An extended, largely nonpolar site poses a chemical problem: a binder must cover its greasy side chains without stranding the polar groups among them. The site here, built from helices, strands and loops, belongs to a DUF4878 domain-containing protein from Sphingomonas sp. SORGH_AS_0879, and the binder is a nanobody. All structures and binding effects below are computed, and none is measured.

Target sequence: MNRFVILAIGCVSVGACSKTEKPEDVARAFIVDNAAGRGAEVLERIDPAVRPLAGMMVAAAPKTATSGPPPHGGIKTVEVLDTKTVDPDYAIVETVSHFGDGTEVSRTAKLRRVDGKWYITM

Starting nanobody: QVQLQESGGGLVQPGGSLRLSCAASGTIFIFDFMGWYRQAPGKERELVASIFTAHFIKYAESVEGRFTISRDNVKNTLYLQMNSLKPEDTAMYYCRDEDYNSWGQGTQVTVSS

Numbering is sequential along each chain and follows no antibody scheme. Initially, the binder's CDR1 pairs with the backbone of target T108 and rests against target F30 and I120, while CDR2 meets target N34, G39 and L43. All mutations are in the binder. Each mutant is made from, and compared with, the best design so far, called the reference.

## Mutant 1

Does D32N/F52I weaken the interaction with the target?

Prediction: Yes, greatly. Binder D32 forms a salt bridge with target R107, and binder F52 lies against target I46 and A54. Removing both the charge and the ring leaves no reliably modelled complex, and either loss could be responsible.

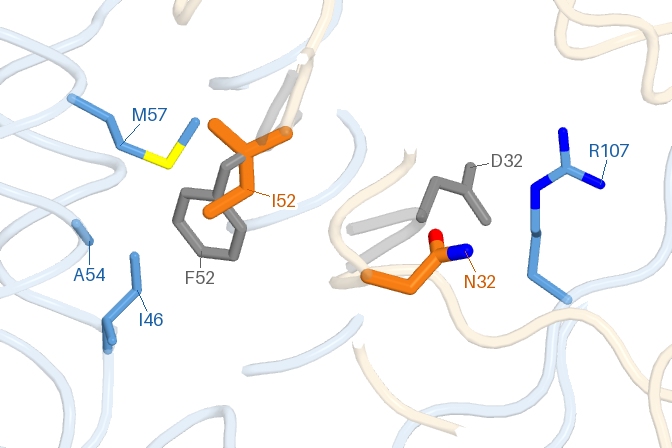
D32N/F52I with target I46, A54 and R107; close-ups show old side chains in gray, new ones in orange and target residues in blue. These views use one predicted model apiece and draw its polar contacts as dashes; a bond that most other predictions lack is treated as absent in the text.

## Mutant 2

Does F56S/I57A make this a better or a worse binder?

Prediction: A much worse binder, with no dependable placement. Binder F56 covers target G39 and L43, whereas binder I57 only grazes target A60. Trading the ring for a small, polar serine is probably the costlier change.

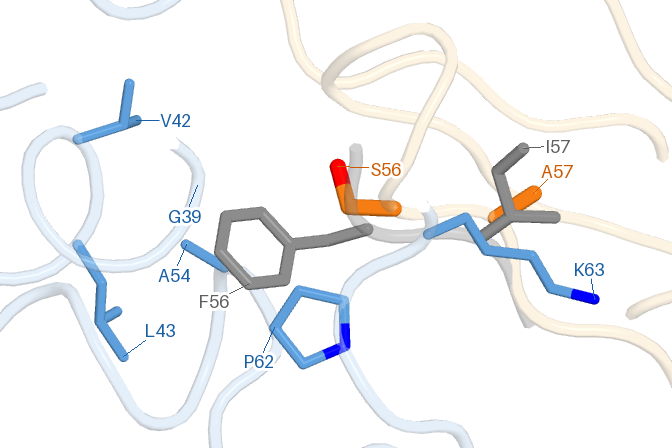
F56S/I57A, overlaid on the reference pose, with target G39, V42 and L43.

## Mutant 3

Does F31Y/F56M outperform the reference at binding?

Prediction: No, it underperforms badly, and its pose is uncertain. Binder F31 sits among target F30, I46, V50, I120, T121 and M122. Tyrosine's hydroxyl may be hard to bury in this mostly nonpolar pocket, though binder F56 loses its ring too.

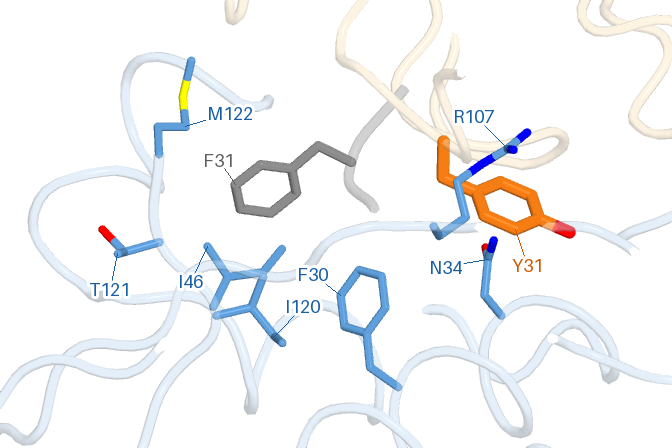
F31Y, overlaid on the reference pose, with target F30, I46, I120 and M122.

## Mutant 4

Plainly, does I28E/K58F help or harm binding?

Prediction: Neither, really. Binder E28 keeps isoleucine's contact with target R107 and its backbone hydrogen bond to target T108, which may explain the tolerance. Binder F58 reaches target A60 where lysine has no steady partner, but binder N76 loses its hydrogen bond to target R107. Neither mutation is kept.

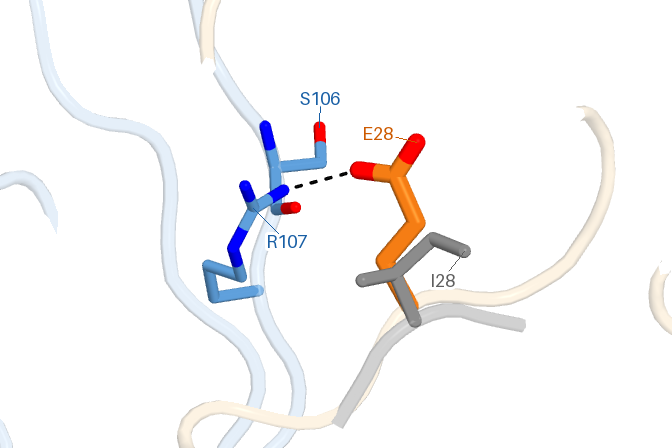
I28E beside target S106 and R107.

## Mutant 5

Is I28S/I30F bad news for binding?

Prediction: Yes, binding suffers severely, and no convincing complex emerges. Both original residues hydrogen-bond to the backbone of target T108, and binder I30 also nestles among target F30, I31, A109 and I120. A ring may be too bulky there, although serine could contribute.

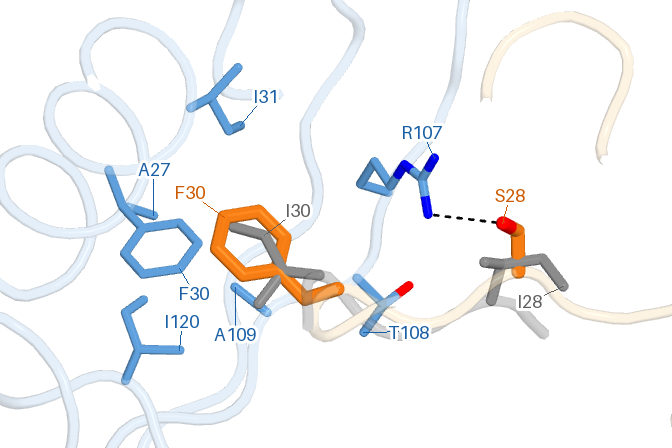
I28S/I30F with target F30, I31, R107 and T108.

## Mutant 6

Does F31Y/F56I weaken the interaction?

Prediction: Yes, sharply, leaving the pose unresolved. This second failure with tyrosine fits a dislike of polar groups near target I46 and I120. However, both mutants also take the binder's F56 ring off target L43, so the causes remain entangled.

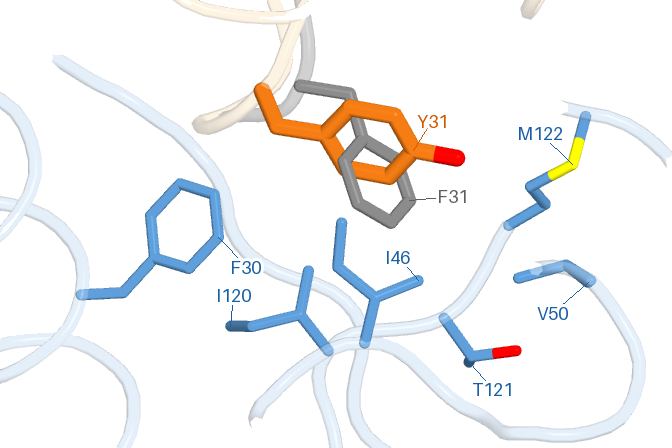
F31Y among target F30, I46, V50 and I120.

## Mutant 7

Is the binder better or worse with F56P/I57Y?

Prediction: Far worse, with no trustworthy arrangement. Proline removes the ring covering target G39 and L43 and constrains the CDR2 backbone. That plausibly matters more than enlarging binder I57, which hardly reaches target A60.

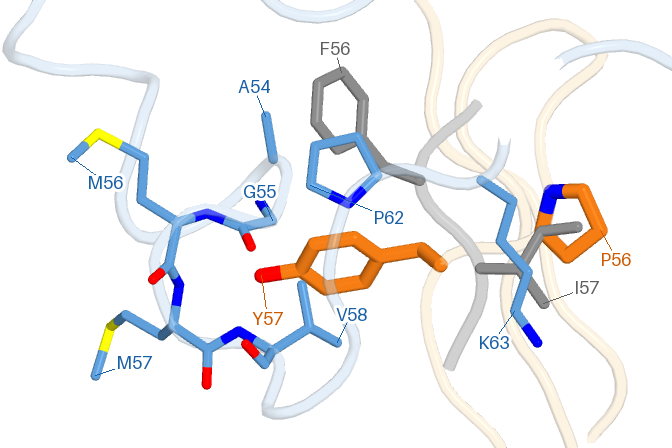
F56P/I57Y, overlaid on the reference pose, with target A54, M57 and V58.

## Mutant 8

Does I30P/D32Q bind better than the reference?

Prediction: No, it falls far short and cannot be placed reliably. Proline has no amide hydrogen, so it may disrupt the backbone pairing of binder I30 with target T108. Glutamine simultaneously removes the charge that pairs with target R107.

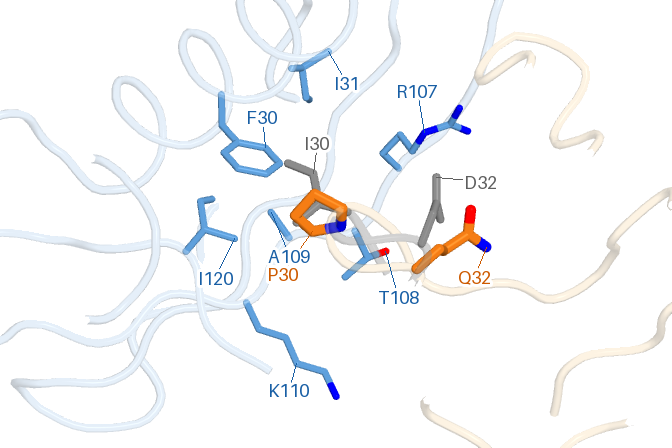
I30P/D32Q with target F30, R107 and T108.

## Mutant 9

Does F52Y/K58Q help binding or harm it?

Prediction: It harms binding greatly, and the complex is ill defined. Binder K58 has no steady contact to lose, so suspicion falls on the hydroxyl added to binder F52, beside nonpolar target I46 and A54.

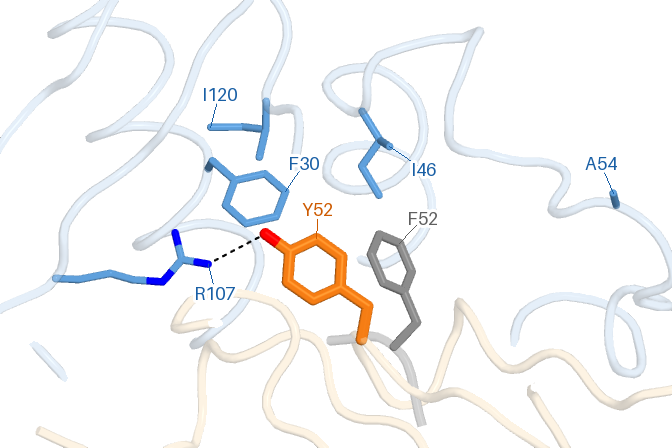
F52Y with target F30, I46 and A54.

## Mutant 10

Does D32N/K58R spell trouble for binding?

Prediction: Yes, binding suffers. Binder N32 loses the salt bridge to target R107 and finds no lasting replacement, while binder R58 merely brushes target M56 and M57. Binder H55 also leaves target G39. The missing charge seems the likeliest cause.

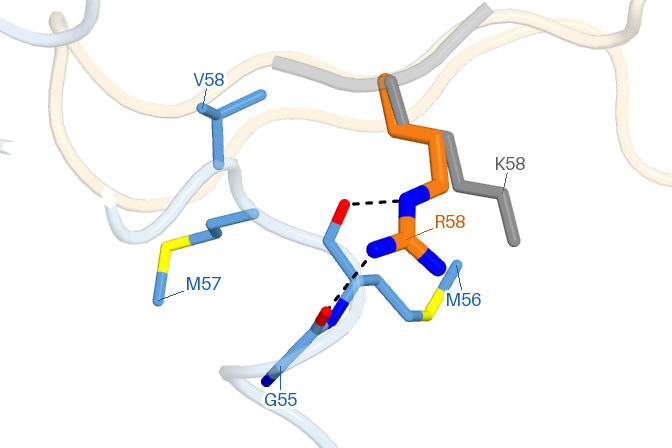
K58R near target M56 and M57.

## Mutant 11

Does F31P/H55Y loosen the interaction?

Prediction: Yes, drastically, and no clear pose remains. Proline takes the binder's F31 ring out of its pocket, while tyrosine replaces a histidine that hydrogen-bonds to target N34 and touches target G37 and G39. Either change might suffice.

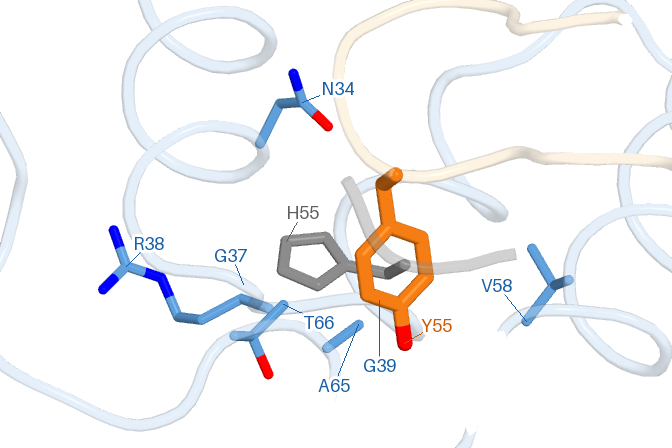
H55Y with target N34, G37 and G39.

## Mutant 12

Does H55Y/F56N yield a better or a worse binder?

Prediction: A far worse one, whose position is doubtful. Both original residues lean on target G39. Tyrosine may crowd this glycine-rich stretch, and polar asparagine is probably a poor substitute for phenylalanine against target L43.

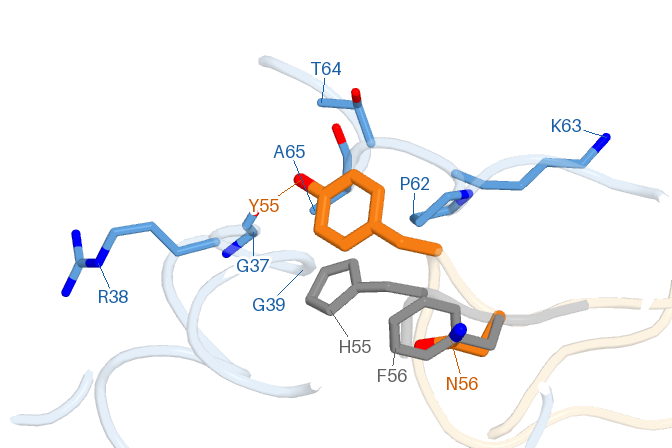
H55Y/F56N, overlaid on the reference pose, with target G37, R38 and G39.

## Mutant 13

Does A54D/H55L outperform the reference at binding?

Prediction: Yes, it outperforms. Binder D54 keeps alanine's backbone hydrogen bond to target N34 and adds a side-chain bond and packing there. Binder L55 gives up histidine's bonds to that asparagine and rests on target G37 and V42, while binder T53 gains a hydrogen bond to target N34. This redistribution may explain the gain, and both mutations enter the reference.

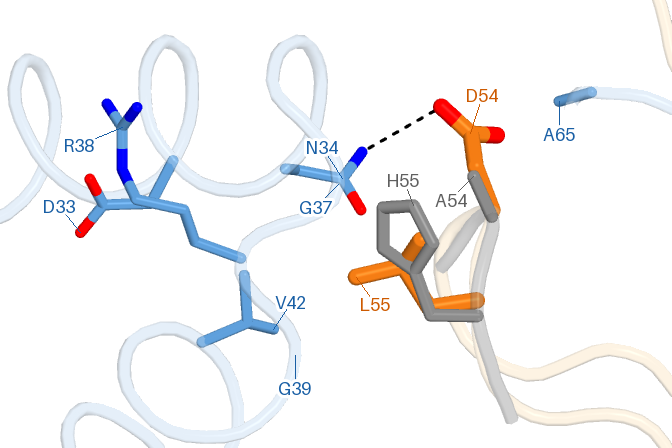
A54D/H55L with target N34, G37 and V42.

## Mutant 14

Put simply, does I30Y/F33Y help or harm binding?

Prediction: It harms. Binder Y30 still touches target I31 and R107 but loses target A27, F30 and A109. Binder residues 28 and 30 both lose their backbone bonds to target T108, and binder F31 slips off target I46 and M122. Binder Y33 adds target L53 and M122 to its contact with target M57, apparently too little to offset a disturbed CDR1.

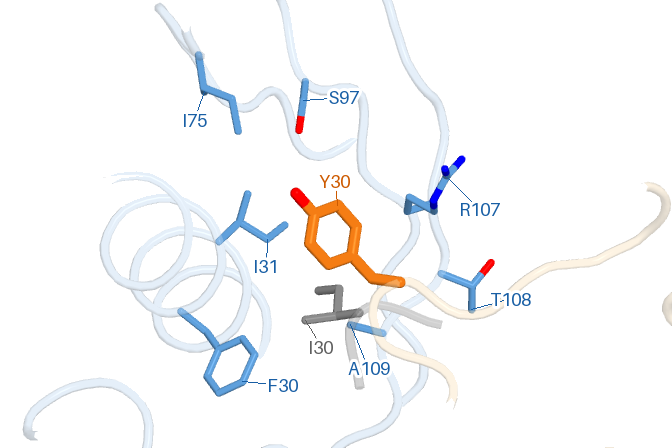
I30Y with target I31, R107 and T108.

## Mutant 15

Is F31W/L55F bad news for binding?

Prediction: Yes, binding drops steeply, with no credible pose. Binder F31 fits against target I46, V50, I120 and M122, and binder L55 against target G37 and V42. Larger side chains may overfill either spot.

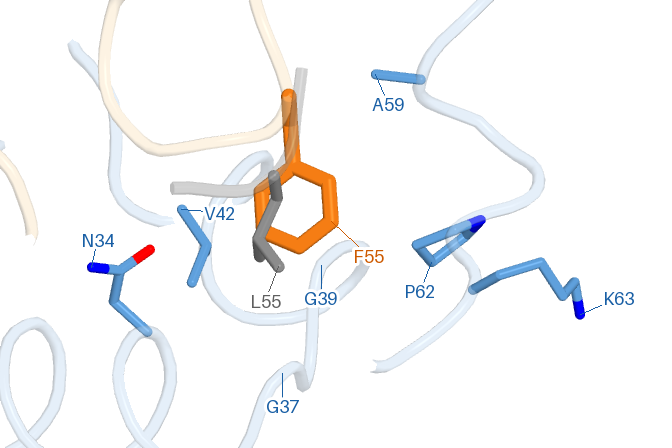
L55F with target N34, G37 and V42.

## Mutant 16

Does D32N/D54G weaken the interaction?

Prediction: Yes, greatly, and the binder adopts a different pose. The salt bridge to target R107 disappears, as do binder D54's bonds to target N34, leaving glycine just skimming target M57. Losing polar anchors in both loops may be what lets the binder move.

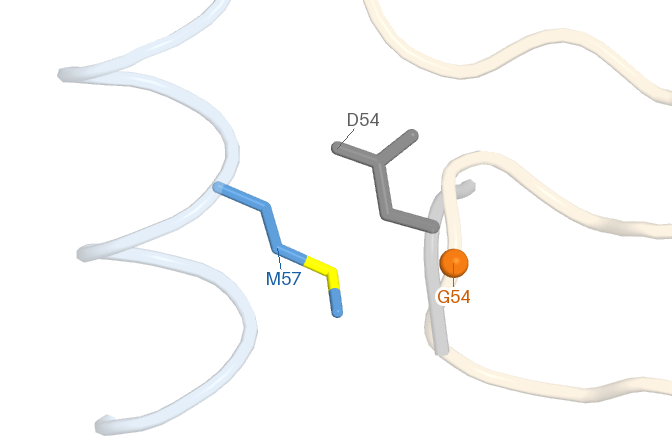
D54G near target M57, with the old binder overlaid on the new pose.

## Mutant 17

Does I30L/E98L make the binder better or worse?

Prediction: Neither; it stays comparable. Binder L30 preserves the backbone bond to target T108 and most of isoleucine's packing, suggesting that a similar aliphatic side chain suffices. Binder residue 98, in CDR3, scarcely reaches the target in either form. The reference is unchanged.

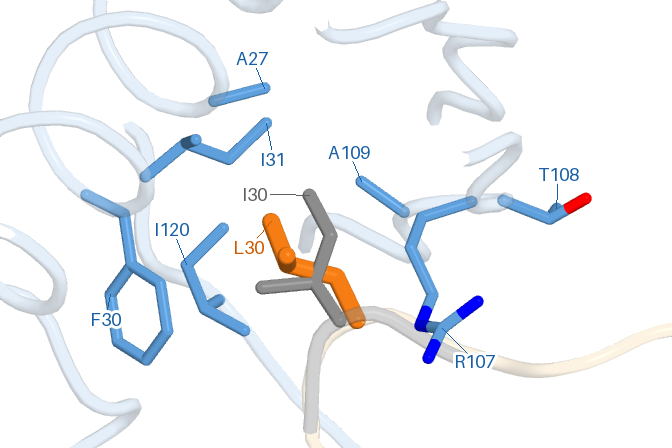
I30L with target F30, I31, T108 and A109.

## Mutant 18

Does F29N/D54H outperform the reference at binding?

Prediction: Yes, by a wide margin, and both mutations are kept. Binder N29 only grazes target T108 and K110, where phenylalanine makes firm contact. Binder H54 stays against target N34 without aspartate's hydrogen bonds. Binder D32 gains packing with target R107, although binder R71 brings a like charge close to that arginine. These contacts do not explain so large a gain, and neither mutation can be credited alone.

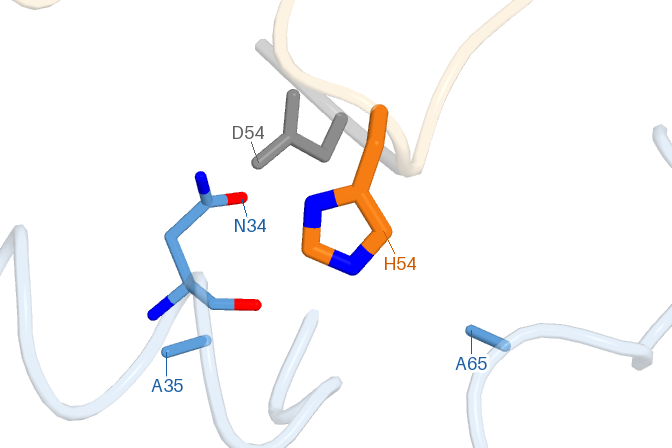
D54H with target N34, A35 and A65.

## The resulting design

The best design overall is mutant 18, which carries F29N/A54H/H55L relative to the start and is predicted to bind far better than it.

Final sequence: QVQLQESGGGLVQPGGSLRLSCAASGTINIFDFMGWYRQAPGKERELVASIFTHLFIKYAESVEGRFTISRDNVKNTLYLQMNSLKPEDTAMYYCRDEDYNSWGQGTQVTVSS

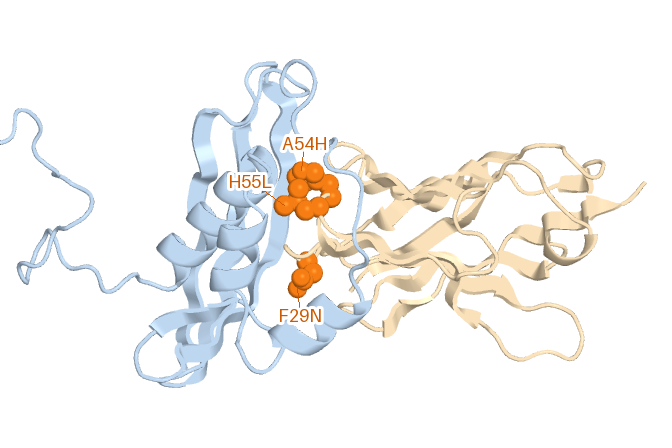
The final complex, with the target pale blue, the binder pale orange and the F29N/A54H/H55L side chains as orange spheres.

## What does this target want from a binder?

The predictions favor a CDR1 whose residues 28 and 30 pair with the backbone of target T108. They favor isoleucine or leucine at binder position 30, phenylalanine at 31 for the pocket around target I46 and I120, and aspartate at 32 opposite target R107. Binder framework residues N73, V74 and N76 extend the interface along the target strand, but remain untested.

In CDR2, they favor keeping binder F52 and F56 against the nonpolar surface around target I46 and L43, with binder T53, H54 and L55 gathered around target N34. Binder positions 28, 29, 58 and 98 appear more tolerant of side-chain changes.

The changes to avoid in the binder are rings at 30, proline in these loops, hydroxyls on F31 or F52, tryptophan at 31, tyrosine or phenylalanine at 55, and loss of the D32 charge or the F56 ring. Because every mutant changes two residues, each of these preferences is an inference from paired predictions.